Fitting a nanobody to a repeat protein from Salipiger aestuarii

A surface that mixes opposite charges with exposed nonpolar groups is awkward to cover, because each polar group stripped of water needs a new partner. That is the problem posed by the strands and loops of this TIGR01451 family repeat protein from Salipiger aestuarii. Nothing here is measured: both the structures and the verdicts come from computational prediction.

The target: MPTKHDIPDYRHGETLQLSVTLSNDGGPVTSGTVVFRAGQRGQAALVELPLTHAGSGLWTLDANASALAPLTSGAVFGYEIWETASARVFLTGELRVNRSLSVPT

The starting nanobody: EVQLVESGGGLVQPGGSLRLSCAASGSTFNVDYMAWYRQAPGKGRELVAGISNLGNTYYADSVKGRFTISRDNAKNTLYLQMNSLRPEDTAVYYCAFRIPPKDDGIAKYYWGQGTLVTVSS

The two are predicted to dock like this:
Amino acid sequence: MPTKHDIPDYRHGETLQLSVTLSNDGGPVTSGTVVFRAGQRGQAALVELPLTHAGSGLWTLDANASALAPLTSGAVFGYEIWETASARVFLTGELRVNRSLSVPT
Amino acid sequence: EVQLVESGGGLVQPGGSLRLSCAASGSTFNVDYMAWYRQAPGKGRELVAGISNLGNTYYADSVKGRFTISRDNAKNTLYLQMNSLRPEDTAVYYCAFRIPPKDDGIAKYYWGQGTLVTVSS
């Protein structure tokens, strides 16, 4: 079952940094394509970004503001982190996008 | 419900080409990921290639540069162009369509019945 973890305060126009440790019955997940996807629930994703394996099952995302621009401020989105080959969802949650002092382009 | 039917498998010599098709019927309008998987005898099912609703493509290392995934949105059809085929590509090939989670947080997956590809002299 996926772990639920909400991101309560992402400011539109800033970077988003995430680190997750992924494991399965065979130990740390050290290979494959692990992807962050976000959008409105039940609808096709608005963003899709790969994570990078940093060793021993640690996976990182460092998304710049332009990659997240489709997630409009003032809204709450669903997100997931999943591995494409196994189709396994590791993490799900809500991503709250708060207003920024400047509007990214 | 979604029903998926693969076609285009067959017997081909090493170095040859095949094009697989996966026709979808039923309600497919929210599909956000489509993929080809394969399973050789005695082995687990592995990803061959995938394509997302945003156009991102994913390939197994063993097929990069030889296989191309594509889709025809108007026909709800997924394709796999397989070039420079090797005996190691021999497997049953399955297509899969993913529908993103609704309120319950659970994605739904549909699978085809498979099409056999045999690469042999």

Numbering is sequential along each chain, with no antibody scheme. Substitutions are always in the binder, and each trial is compared with the template, the best design so far.

The first trial combines Tyr58Asn in CDR2 with Arg98Gly and Pro100Leu in CDR3. On the target, Tyr58 rests against Thr33 and Val35 and hydrogen-bonds to Glu48, Arg98 pairs with Glu80 and lies against Trp82, and Pro100 meets Gly42 and Gln43. The variant ranks far worse, with no reliable placement. Losing the salt bridge is one plausible cause among several.

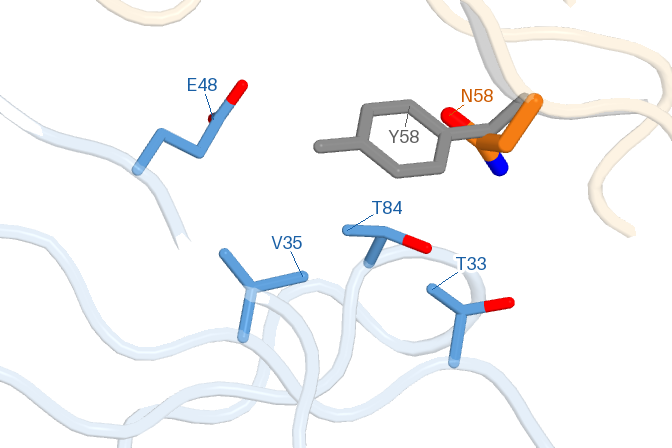
Tyr58Asn overlaid on the template pose near target Thr33, Val35, Glu48 and Thr84, with the old side chain gray, the new orange and the target blue. In every panel, a dashed line is a polar contact in that particular model; some don't hold up in repeat predictions, and the text doesn't count them.

Tyr58Val removes the same ring and hydroxyl on their own. The ranking is about unchanged, and the template stays. Valine only grazes target Thr33 and Thr84, so the tyrosine's contacts appear dispensable.

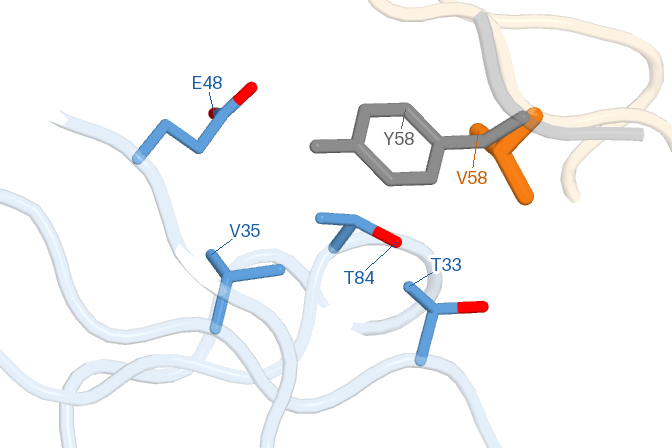
Tyr58Val beside target Thr33, Val35, Glu48 and Thr84.

Pro101Thr, Asp103Tyr and Ile106Asp alter CDR3, where Pro101 makes a backbone hydrogen bond to target Gly42 and the other two have no lasting contact. This is a predicted gain and becomes the template. Tyr103 spreads across target Gly39, Arg41, Gly78, Tyr79 and Glu80, while Thr101 and Asp106 make only glancing contacts. Glycines leave room for a ring to lie against the strands, making tyrosine the likeliest contributor, though it is not isolated.

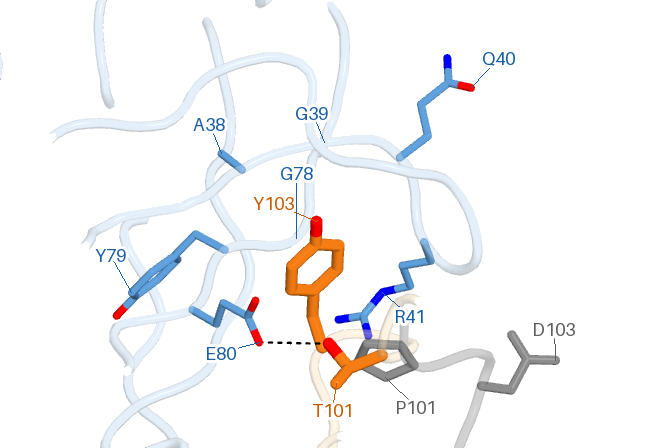
Asp103Tyr and Pro101Thr, with the old binder overlaid on the new pose, near target Gly39, Arg41, Gly78, Tyr79 and Glu80.

Next come Asp32Phe in CDR1 and Tyr58Phe. Asp32 forms a salt bridge with target Arg37, and Tyr58 supplies its hydrogen bond to Glu48. The pair is far inferior by the score and yields no trustworthy complex. Since valine was tolerated at 58, suspicion falls on replacing the arginine's charged partner with a ring.

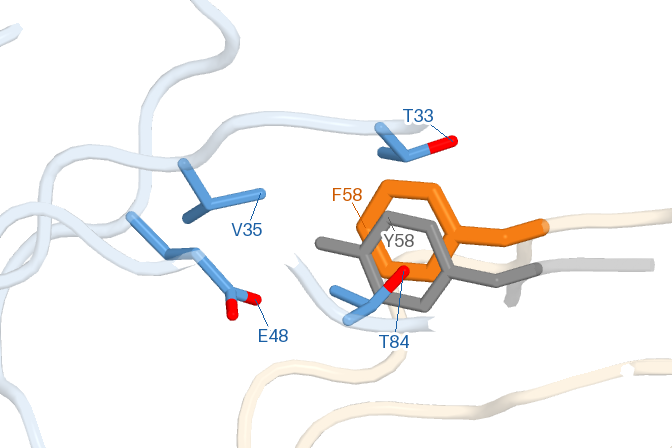
Tyr58Phe beside target Thr33, Val35, Glu48 and Thr84.

Asn53Asp changes a CDR2 amide that hydrogen-bonds to target Arg37 and the Ala45 backbone. A large predicted loss follows, and the docking becomes uncertain. An acid might seem suited to arginine, but it cannot donate a hydrogen bond as the amide can, and it may repel the binder's own Asp32.

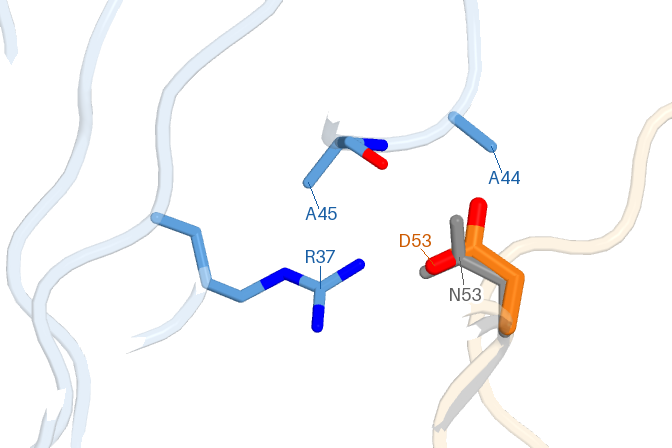
Asn53Asp overlaid on the template pose near target Arg37, Ala44 and Ala45.

Asp32Trp, Arg98Tyr and Tyr103Asn replace the partners of target Arg37 and Glu80 and the ring over Gly39 and Gly78. The design ranks far worse. No dependable pose emerges, plausibly because both salt bridges and a broad contact disappear together.

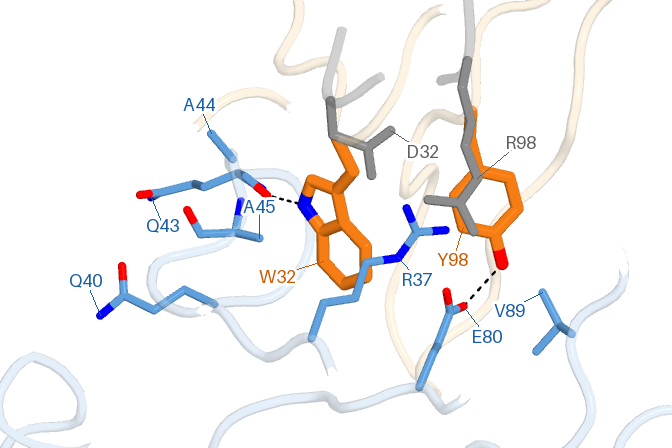
Asp32Trp and Arg98Tyr near target Arg37, Ala44, Ala45 and Glu80.

Tyr33Ser shortens a CDR1 residue lying against target Trp82, and Asp104Pro replaces one that brushes Lys4, Arg41 and Thr92. The result is inferior by the score. Pro104 gains contact with target Gly78, Thr92 and Gly93, but serine hardly reaches Trp82, and binder Asn53 loses its bond to Arg37. The new CDR3 contacts may not repay the lost aromatic packing.

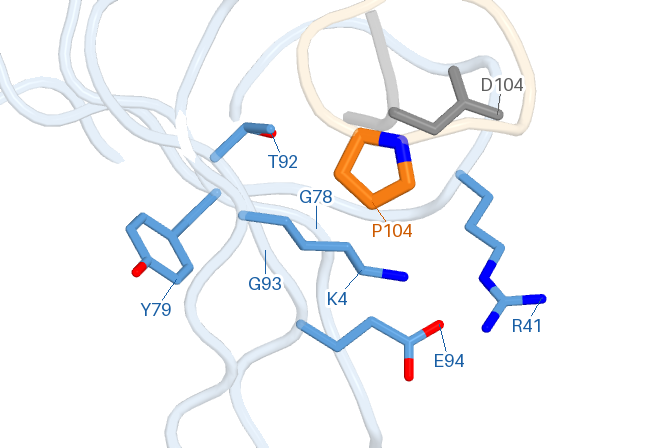
Asp104Pro near target Arg41, Gly78, Thr92 and Gly93.

Leu54Phe, Thr101His and Gly105Tyr all add bulk. Leu54 sits against target Val47 and Glu48, Thr101 skims Gly42 and Glu80, and Gly105 skims Pro2, Val89 and Thr92. The predicted loss is large. Phe54 extends to target Ala45 and Leu46, and Tyr105 reaches Gly39, Gln40 and Gly78, while several other CDR2 contacts vanish. Tyr105 may be crowding the patch that Tyr103 uses.

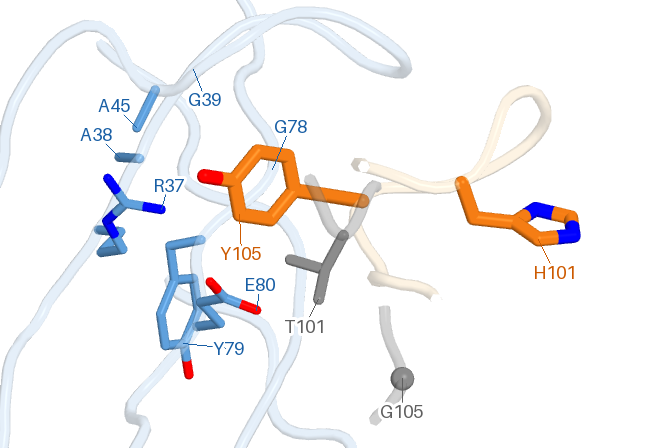
Gly105Tyr and Thr101His, with the old binder overlaid on the new pose, near target Gly39, Gly78, Tyr79 and Glu80.

Ser52Leu and Asn56Thr change two CDR2 hydrogen-bond partners of target Glu48, while Pro100Ile changes the contact with Gly42 through Ala44. This ranks far worse. The binder shifts: Leu52 presses against target Val35, Glu48 and Trp82, Thr56 loses touch, and Ile100 keeps only Gly42. Glu48 loses both bonds and now lies near binder Asp32, probably an unfavorable exchange.

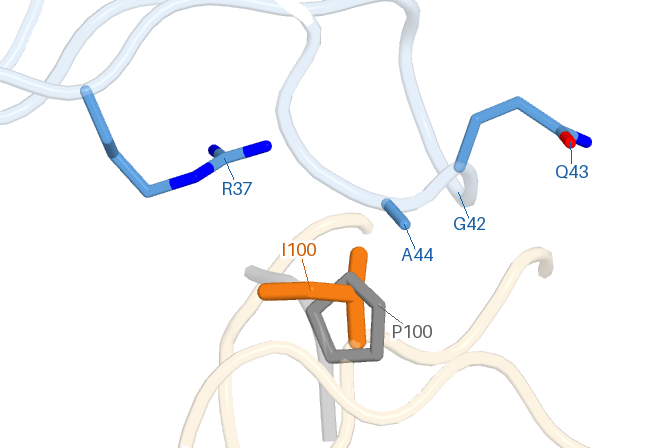
Pro100Ile near target Arg37, Gly42, Gln43 and Ala44.

Arg98His, Tyr103His and Gly105Tyr alter the salt bridge to target Glu80, the ring beside it and the lightly engaged glycine. The variant is far inferior by the score, without a credible pose. Mostly neutral histidine is probably a poor stand-in for arginine, although any of the three could be responsible.

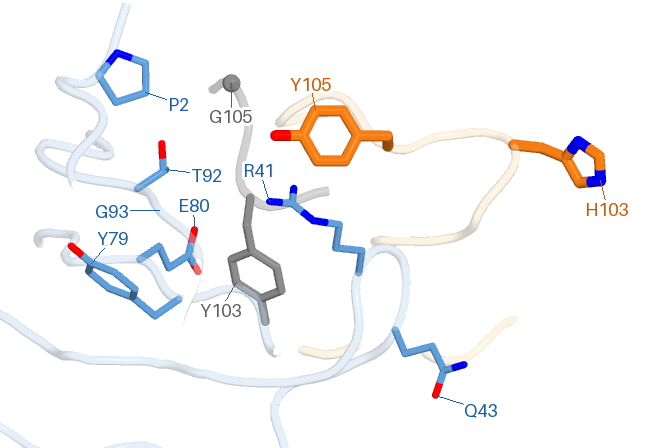
Tyr103His and Gly105Tyr overlaid on the template pose near target Arg41, Tyr79, Glu80 and Thr92.

Tyr58Asn now appears alone, replacing the ring against target Thr33, Val35 and Thr84 and its bond to Glu48. The ranking is essentially level, and the template is kept. Asn58 finds a hydrogen bond to target Thr84. This tolerance suggests that the first trial's loss came from its CDR3 substitutions.

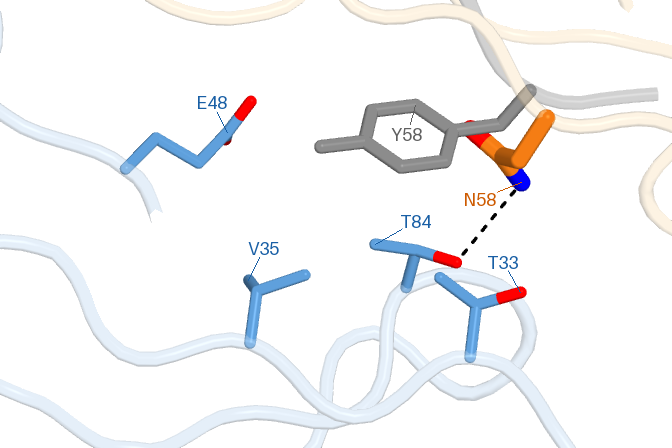
Tyr58Asn beside target Thr33, Val35, Glu48 and Thr84.

Ser52Arg puts a positive charge in place of the hydroxyl bonded to target Glu48. It brings a large predicted loss, and the complex cannot be placed with confidence. Despite the complementary charge, arginine probably lacks room, as leucine may have at this position.

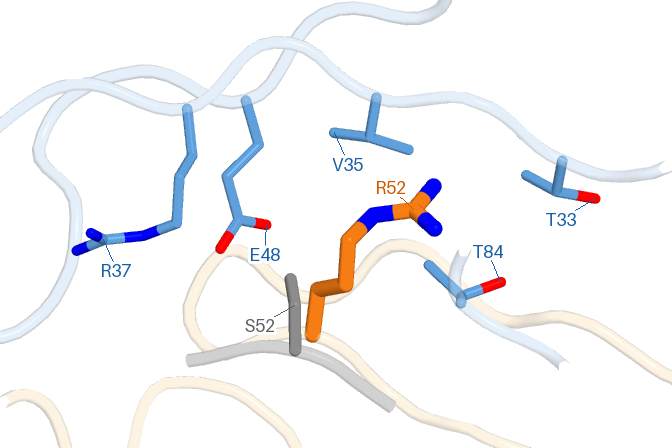
Ser52Arg near target Val35, Arg37 and Glu48.

Gly105Leu adds a side chain where glycine just brushes target Pro2, Val89 and Thr92. It ranks worse. Leucine settles against target Gly78, Tyr79 and Glu80, which are already Tyr103's partners. As with tyrosine here, competition for that patch or lost loop flexibility could explain the cost.

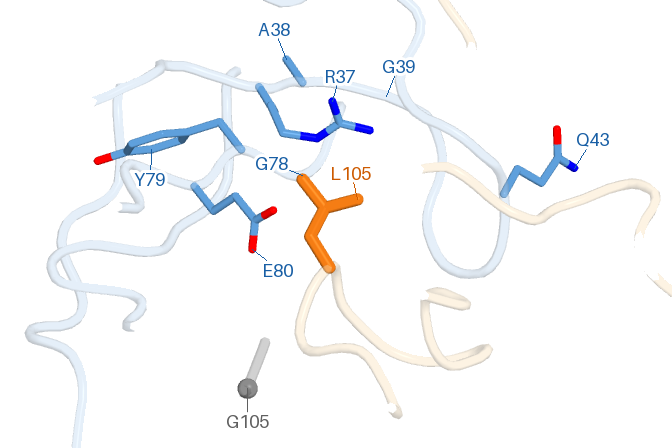
Gly105Leu, with the old binder overlaid on the new pose, near target Gly78, Tyr79 and Glu80.

Thr28Ile and Phe29Ser change two CDR1 residues with no persistent target contact. The pair is superior by the score and is carried forward. Neither new residue engages the target, but binder Asp32 gains a hydrogen bond to the target's Ala45 backbone and no longer sits near Glu80's like charge. An indirect adjustment of the loop is a reasonable guess.

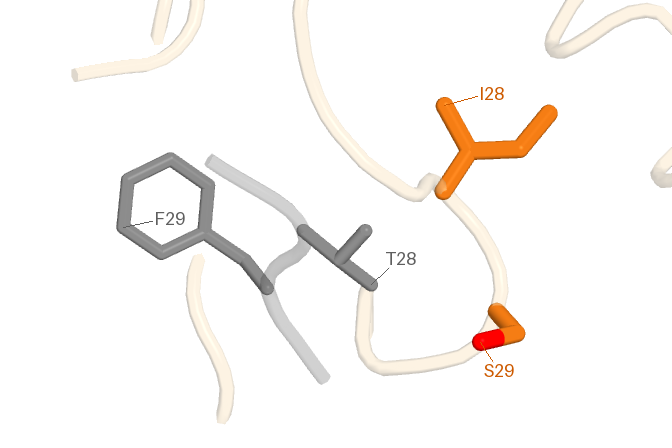
Thr28Ile and Phe29Ser, with the old binder overlaid on the new pose and no target residue close enough to draw.

Lys102Tyr replaces a CDR3 residue whose backbone hydrogen-bonds to target Arg41. The design ranks far worse. Tyr102 makes extensive contact with target Ala38 through Gln40 and Gly78 through Glu80, but the bonds from binder Asp32 to Ala45 and framework Tyr37 to Ala85 are lost. Another ring on this patch seems to disturb the wider interface.

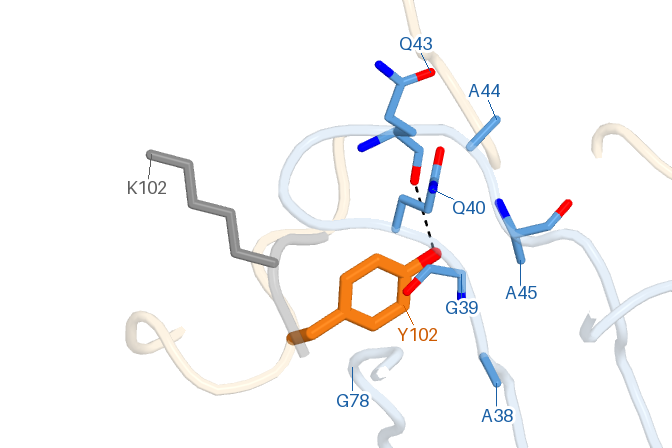
Lys102Tyr, with the old binder overlaid on the new pose, near target Ala38, Gly39, Gln40 and Gly78.

Tyr33Phe removes only the hydroxyl from the ring against target Trp82. It ranks better and becomes the template. Phenylalanine keeps that contact, and binder Asn30 now meets target Gln43 and hydrogen-bonds to the Ala44 backbone. Together with the serine variant, this suggests that the ring is useful, while the hydroxyl may be costly to bury.

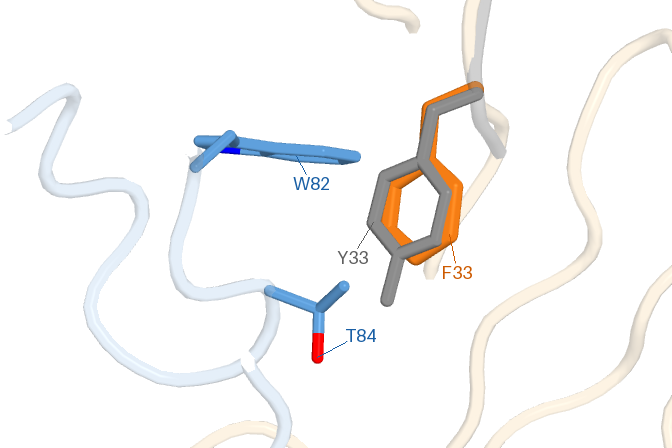
Tyr33Phe beside target Trp82 and Thr84.

Tyr58Ile and Tyr103Leu replace two rings with aliphatic groups. Tyr58 retains its usual partners, while Tyr103 covers the target's glycine patch and hydrogen-bonds to the Gly39 backbone. A large predicted loss results. Ile58 keeps only target Thr33, Leu103 scarcely reaches Arg41, and CDR1 loses its bonds to Ala44 and Ala45. Given the earlier tolerance at 58, losing Tyr103 is the likelier cause.

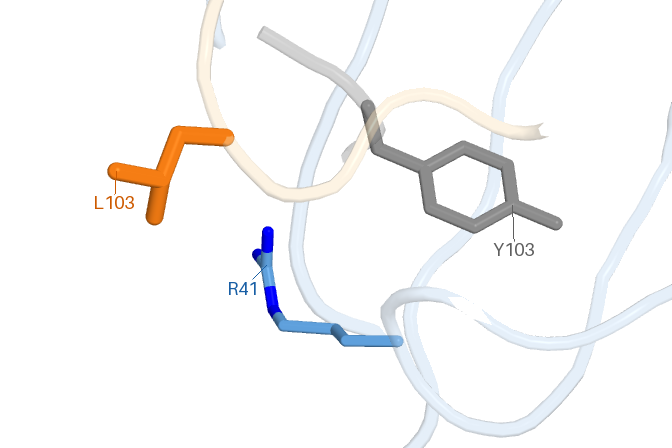
Tyr103Leu, with the old binder overlaid on the new pose, near target Arg41.

The best design carries Thr28Ile, Phe29Ser, Tyr33Phe, Pro101Thr, Asp103Tyr and Ile106Asp. It ranks far better than the start, and its interface is confidently predicted.

Its sequence: EVQLVESGGGLVQPGGSLRLSCAASGSISNVDFMAWYRQAPGKGRELVAGISNLGNTYYADSVKGRFTISRDNAKNTLYLQMNSLRPEDTAVYYCAFRIPTKYDGDAKYYWGQGTLVTVSS

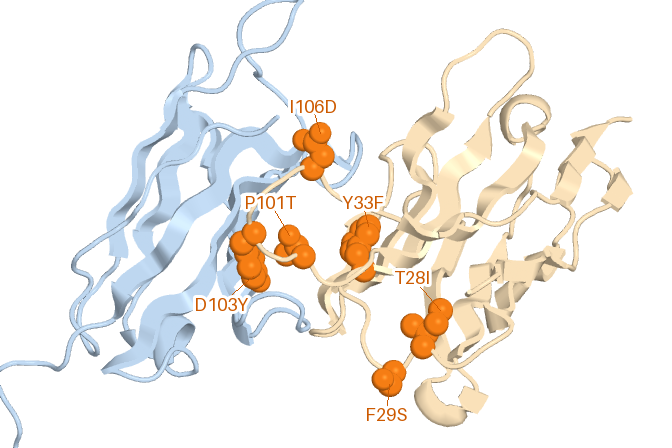
The final complex, with the target pale blue, the binder pale orange and the side chains that differ from the start as orange spheres.

The predictions favor a binder that meets target Arg37 with Asp32 and a neutral Asn53, Glu80 with Arg98, and Glu48 with small polar residues at 52 and 56. They favor phenylalanine at 33 against target Trp82 and a single tyrosine, at 103, over Gly39 and Gly78. Several of these preferences rest on combined substitutions and remain inferences. Binder position 58 is permissive, accepting valine or asparagine. The things to avoid are an acid at 53, bulk at 52, and large side chains at 102 or 105, which can add contacts and still lower the ranking.